Designing a minibinder against a mycobacterial DoxX family protein

The target, a DoxX family protein from Mycobacteriaceae: MPKQNSRAATIAGLALAGAGLAHFAVPQLFEGVTKQAFPDNTRQHVYIDGGIETAVGLGLAAQQTRKLAFIGLIGYLLYLTGNAVRNR

The starting binder, 73 residues long: NKEKEKEEAIELKMLMMYIKLPIIIAAIAYYGENGDEDEAEKYAAEGVDFLKSPEFIKSFKAYLKVVEKKLKN

In silico complex, binder last:
């Protein structure tokens, strides 16, 4: 298939960035889930996770940065799930 | 004590459900980067179907009640 800017990847990236931004607007919504991975300094981790998701999401939305952002998303998933398992 | 354990179980389940979304987004991004737009759109539809699923909605509603309770004290 010829290389084209992916509409699905752009929309998915923007959705993730929107979720990231929501951490700053309504941190209370994310605190309970964030506590499961980061029981200490949970509010600070809400903001950290929000920043990561925003940056990765915007990176996925642009074709030029999509590959780098994909690697970042995999790293974020490993970081999040690893902390969730460790802090059970 | 038992009430706190129930709330933490709801929060943990919500985290497990929430994590599925970035996994699906990773699939969308992978196939989109490789030029396979049909496959990318398939996973996008899977993400939408997941958000509409009874399992996700039930978990999210239960989680919202926990959040509201904590805001009230």
């Amino acid at each position: 298939m010829p290389k084209q800017n992916s509409r699905a990847a752009t929309i998915a990236g923007l959705a993730l960035a929107g979720a990231g931004l929501a951490h700053f607007a309504v941190p209370q919504l994310f605190e309970g889930v964030t506590k499961q991975a980061f029981p200490d300094n949970t509010r600070q981790h809400v903001y950290i996770d929000g920043g990561i998701e925003t940056a990765v999401g915007l990176g996925l939305a642009a074709q030029q940065t999509r590959k780098l952002a994909f690697i970042g998303l995999i790293g974020y998933l490993l970081y999040l799930t690893g902390n969730a398992v460790r802090n059970r | 004590n038992k009430e706190k354990e129930k709330e933490e179980a709801i929060e943990l389940k919500m985290l497990m459900m929430y994590i599925k979304l970035p996994i699906i987004i990773a699939a969308i991004a992978y196939y989109g980067e490789n030029g396979d737009e049909d496959e990318a759109e398939k996973y996008a539809a899977e993400g939408v179907d997941f958000l509409k699923s009874p399992e996700f909605i039930k978990s999210f509603k239960a989680y919202l009640k926990v959040v509201e309770k904590k805001l009230k004290n």

The site is largely helical. The binder's first helix lies along hydrophobic target residues, including Val33, Leu73 and Leu77. Its second helix meets the target near Ser6, and its third near Leu29. All structures and binding effects here are computed predictions, not laboratory measurements. Each trial mutates the working design, the best binder so far.

1. Does A29G/E33Q/E37D/L64I give a stronger binder, a weaker one, or no change? A much weaker one, by prediction. Binder Glu37 hydrogen-bonds to target Ser6 and the backbone of Arg7 and Ala8; aspartate, one carbon shorter, loses those bonds. In the first helix, Gly29 gives up packing against target Leu60. Gln33 gains a hold on target Arg66 and Lys67, evidently too little to compensate.

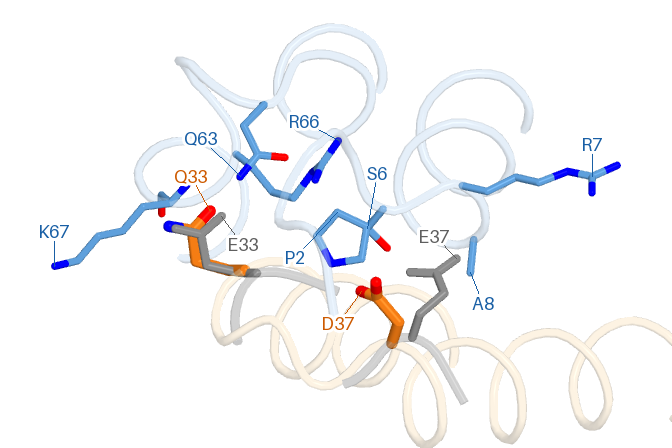
E37D and E33Q near target Ser6, Arg7, Arg66 and Lys67, with old side chains gray, new ones orange and target residues blue. Here and below, any dashes link polar atoms that lie close in one sampled model; a bond that most other predictions lack is treated as absent in the text.

2. Should we keep or toss E11V/P22F/E37L/Y63L? Toss; predicted binding worsens sharply. No reliable complex emerges, so we can only reason from what is removed. The greasy replacements cannot reproduce binder Glu11's salt bridge to target Lys35, Glu37's hydrogen bonds, or Tyr63's bonding to the backbone of target Leu29, Gly32 and Val33.

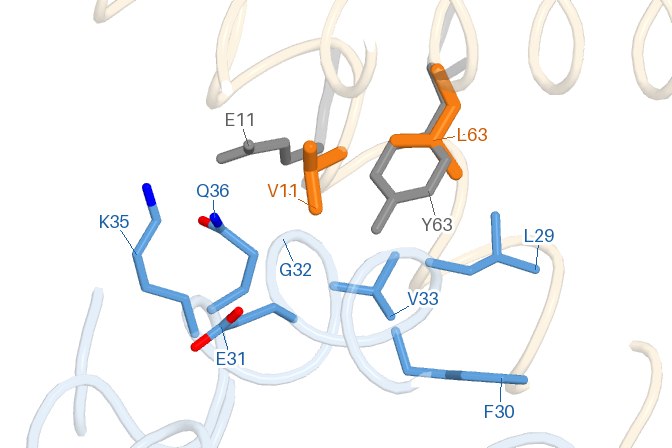
Y63L and E11V overlaid on the earlier pose, near target Leu29, Gly32, Val33 and Lys35.

3. Is I23Q/I25L/A26G/E37R harmful or helpful to the complex? Very harmful, the prediction says, and the binder's placement becomes uncertain. Its Ile23, Ile25 and Ala26 had covered target Leu77, Ala12, Leu16 and Leu73. Glycine may loosen the helix, while arginine at 37 brings positive charge to a spot that suited an acid.

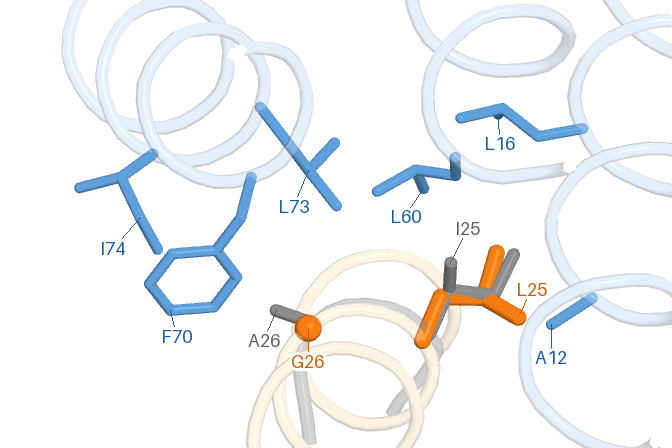
I25L and A26G overlaid on the earlier pose, near target Ala12, Leu16 and Leu73.

4. What should we expect of L12M/M14I/G35A/E37F? Binding is likely much impaired, with no trustworthy pose. Binder Leu12 had rested against target Gln36 and Arg88, and Met14 against Val33; binder Gly35 sits in a loop without lasting contacts. Phenylalanine cannot supply Glu37's hydrogen bonds, a plausible cause among several.

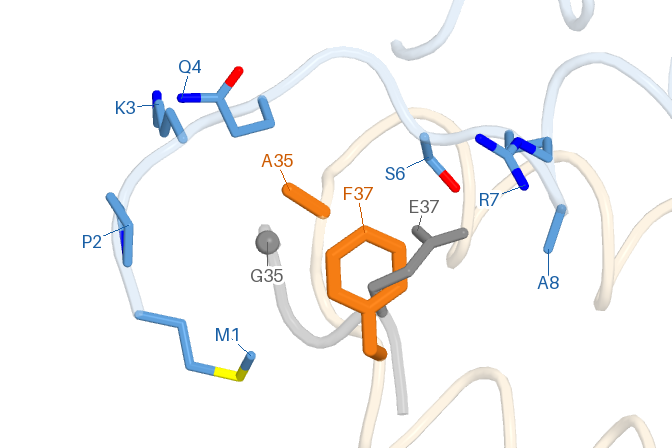
E37F and G35A overlaid on the earlier pose, near target Ser6, Arg7 and Ala8.

5. Does Y18N/I19K/E33M/L71I make this a weaker binder? Yes, far weaker in the model, which cannot place it with confidence. Binder Tyr18 had hydrogen-bonded to target Glu53, and Leu71 had touched target Gln28. Lysine at 19 puts a charge where isoleucine met target Leu80 and Thr81, which may be costly.

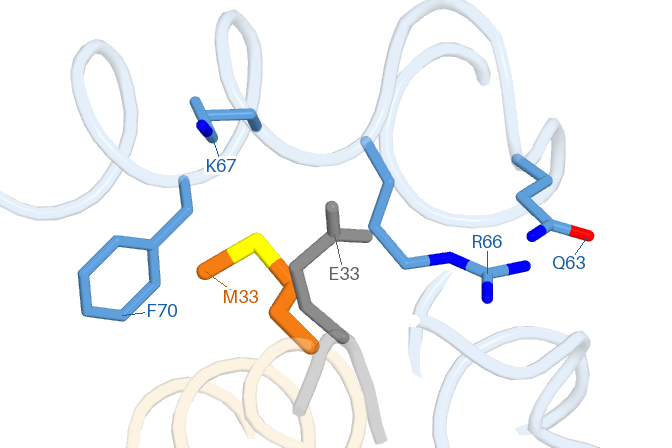
E33M near target Gln63, Arg66, Lys67 and Phe70.

6. Where does L12P/I28K/A29V/K70R belong: stronger, weaker or unchanged? Predicted to be much weaker, with no settled pose. Proline probably disrupts the binder's first helix, and lysine is an awkward substitute for Ile28 against target Ala8, Ala9 and Ala12. Arginine at 70 retains a positive charge that sat near target Lys35.

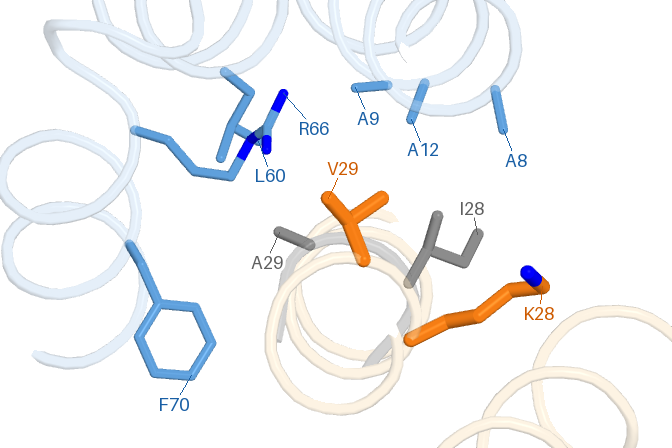
A29V and I28K near target Ala8, Ala9, Ala12 and Leu60.

7. Is Y18H/A29V/E33L/V67L one to keep or toss? Toss; modelled binding worsens. Yet packing grows: binder Val29 adds target Ala9, Arg66 and Phe70, Leu33 settles against Arg66, Lys67 and Phe70, and Leu67 reaches Gln28 and Leu29. Binder His18 loses the hydrogen bond to target Glu53, but the contacts alone do not clearly explain the decline.

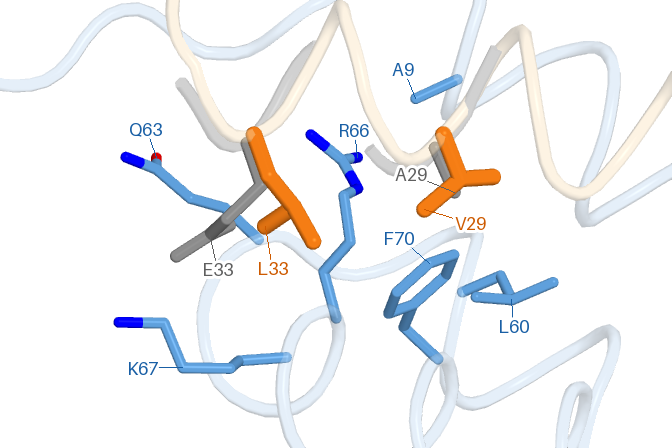
A29V and E33L near target Ala9, Leu60, Arg66, Lys67 and Phe70.

8. Does E11D/L15F/I19M/Y30F harm or help? It is predicted to help, and this becomes the working design. Binder Phe15 keeps target Val33 and Gln36 and extends to Ala84, so the larger ring may fill spare room. Binder Asp11 preserves the salt bridge to target Lys35 but releases Gln36. Met19 stays on target Leu80, and Phe30 on target Phe70. No mutation can take sole credit.

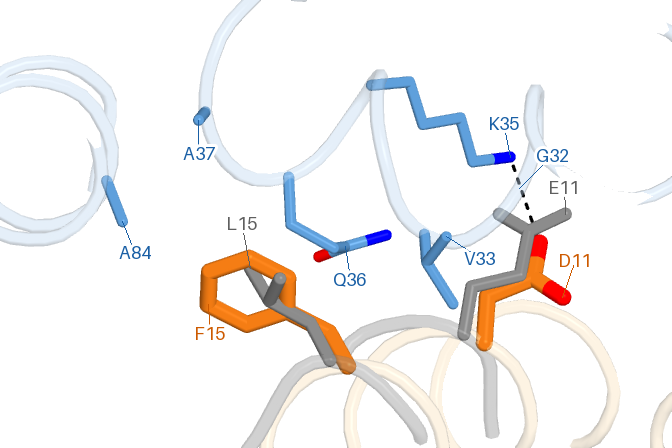
E11D and L15F near target Val33, Lys35, Gln36 and Ala84.

9. How should F15L/M19I/E33L/Y63F compare with the working design? Expected binding is greatly impaired. Binder Phe63 still touches target Leu29 and Val33, but without a hydroxyl it loses the backbone hydrogen bonding. Binder Leu15 falls short of target Ala84, and Ile19 only grazes Leu80. Two salt bridges also vanish, from binder position 33 to target Lys3 and from binder Asp11 to target Lys35.

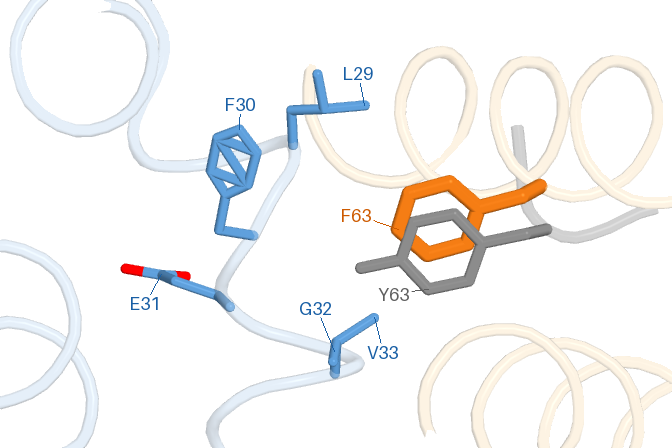
Y63F near target Leu29, Gly32 and Val33.

10. Does F15L/Y18R/M19I/K42E weaken the binder? Yes, markedly so in the prediction. Binder Arg18 gains a salt bridge to target Glu53 and a hydrogen bond to His23, but Leu15 loses target Val33 and Ala84, and Asp11 again parts from target Lys35. Binder position 42 has no stable contact either way. An attractive new ion pair does not guarantee a better design.

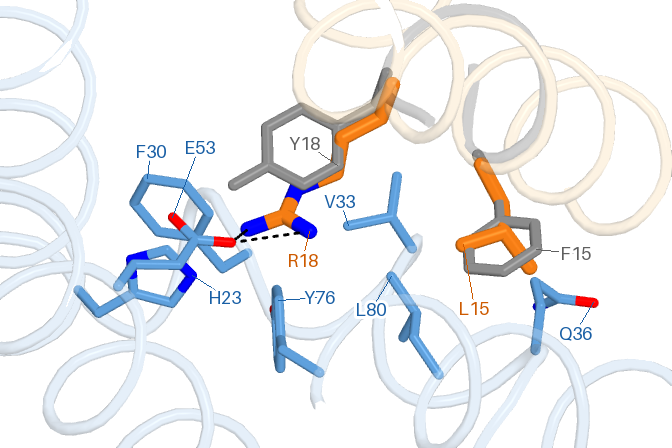
Y18R and F15L near target His23, Val33, Gln36 and Glu53.

11. Would you call D11S/I25F/E33W/Y63T stronger, weaker or unchanged? The computed answer is far weaker, without a dependable pose. The binder loses the acids that paired with target Lys35 and Lys3. Threonine is probably too short to replace Tyr63, and phenylalanine at 25 may crowd target Ala12 and Leu16.

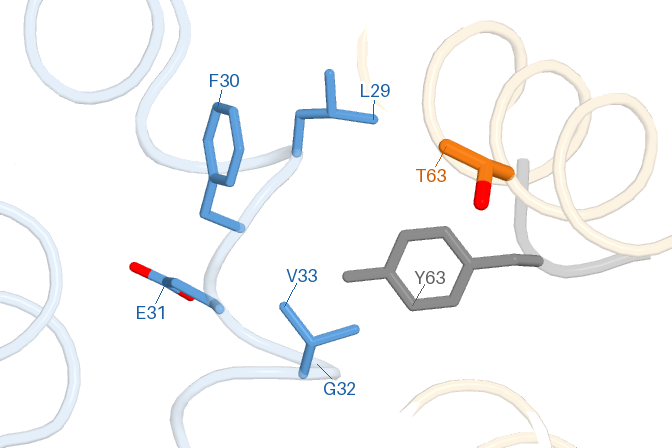
Y63T overlaid on the earlier pose, near target Leu29, Gly32 and Val33.

12. Do we keep or toss L12A/F15K/M19F/Y63W? Toss; predicted binding falls steeply and the pose is unresolved. Alanine removes most of binder Leu12's packing surface, and lysine replaces the ring lying against target Val33 and Ala84. Tryptophan at 63 stays aromatic but lacks tyrosine's hydroxyl.

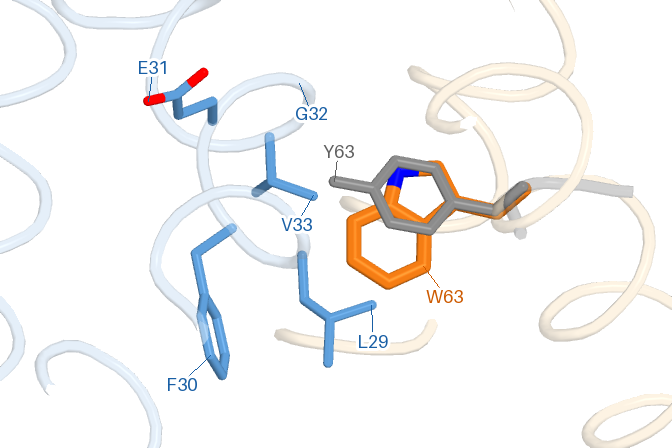
Y63W near target Leu29, Gly32 and Val33.

13. Is D11E/Y18K/A29S/A44L harmful or helpful? Helpful, by prediction, so it becomes the working design. On the binder's second helix, Leu44 packs against target Ala8 and Ile11, while nearby Glu41 gains a salt bridge to target Arg7. This broader footprint may outweigh Ser29's looser contact with target Leu60. Binder Lys18 trades the bond to target Glu53 for packing on Val33, and the restored Glu11 still pairs with target Lys35.

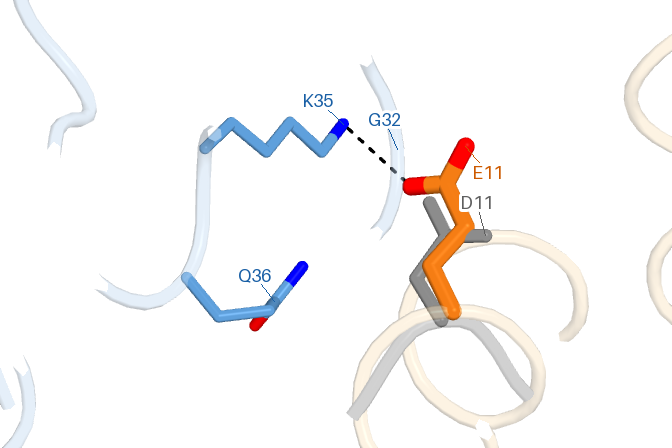
D11E near target Gly32, Lys35 and Gln36.

14. What is the outlook for E11Q/M14H/E33P/E37S? Binding is likely far poorer, and no convincing complex forms in the model. Three binder acids disappear, the partners of target Lys35, Lys3 and Ser6. Proline may also distort the end of the first helix, and histidine is a more polar neighbor for target Val33 than methionine.

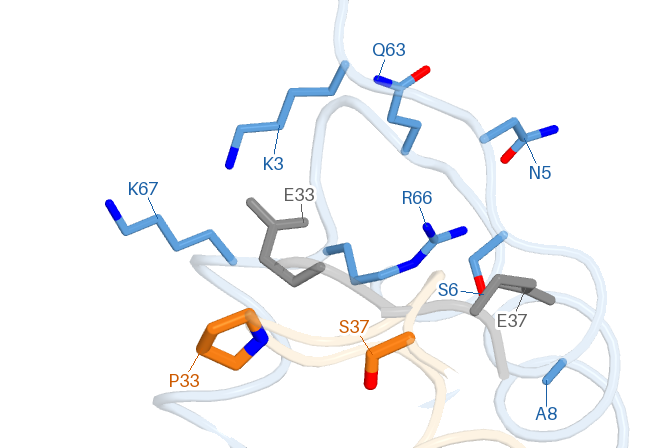
E37S and E33P overlaid on the earlier pose, near target Lys3, Ser6, Arg66 and Lys67.

15. Does P22L/I23K/E33D/E68I make a weaker binder? No, a stronger one is predicted, and it becomes the working design. Binder Leu22 adds target Tyr76 to Leu77, and removing proline may regularize the helix. Binder Lys18 now bonds to target Glu53 and Tyr76, and Ile25 reaches Leu73. Binder Lys23 still lies against target Leu77, presumably through its carbon chain, and Asp33 retains the bridge to target Lys3. Binder Ile68 makes no persistent contact.

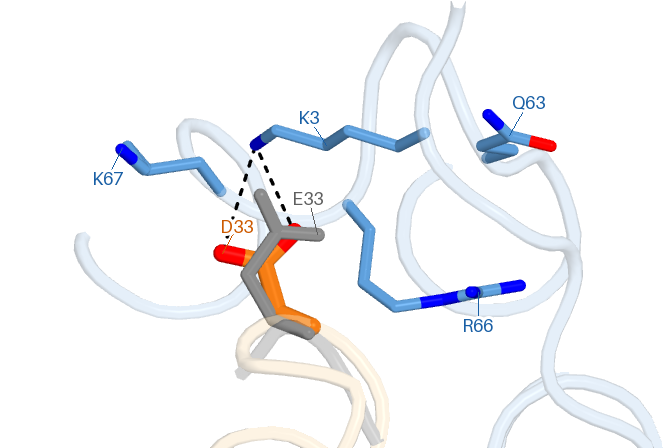
E33D near target Lys3, Arg66 and Lys67.

16. Which bin takes E11M/L12K/L44F/Y63N: stronger, weaker or unchanged? Weaker, as modelled. Binder Met11 cannot form the salt bridge to target Lys35, and Lys12 brings a like charge toward target Arg88. Binder Asn63 merely brushes target Leu29, losing tyrosine's hydrogen bonding. Phe44 touches the same target residues that leucine did.

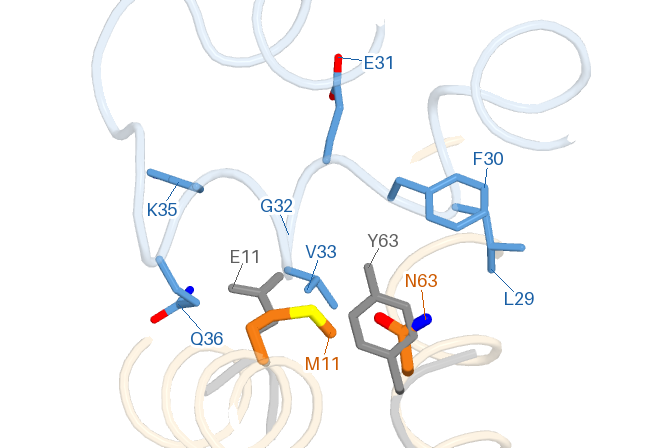
Y63N and E11M near target Leu29, Gly32, Lys35 and Gln36.

The best design overall comes from trial 15, with a confidently modelled interface and predicted binding far better than at the start: NKEKEKEEAIELKMFMMKMKLLKIIAAISFYGDNGDEDEAEKYLAEGVDFLKSPEFIKSFKAYLKVVIKKLKN

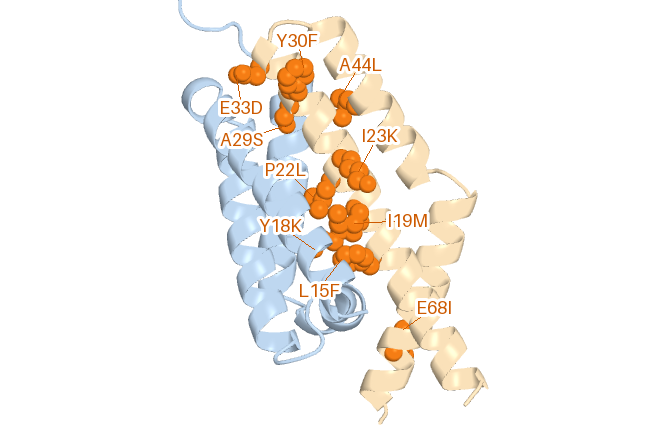
The final complex, with the target pale blue, the binder pale orange and side chains changed from the start as orange spheres.

What does this target want from a binder? Every trial changes several residues, so these preferences are inferences. The predictions favor a hydrophobic face along the binder's first helix: Phe15 against target Val33 and Ala84, Met19 and Leu22 around Leu77, Ile25 and Ala26 on Leu73, Ile28 on Ala8 and Ala12, and Phe30 on Phe70. Binder Leu44 extends that surface to target Ile11, and binder position 29 fares best as alanine or serine.

Around this face, they favor acids at binder positions 11, 33 and 41, opposite target Lys35, Lys3 and Arg7, and lysine at 18 opposite target Glu53. Binder Glu37 and Tyr63 supply hydrogen bonds to the target backbone, and every variant replacing either fares worse, as does every variant replacing Leu12. The predictions argue against removing the acids at 11 and 33, introducing proline or glycine into the first helix, and placing positive charge at binder positions 12, 15, 19 or 28.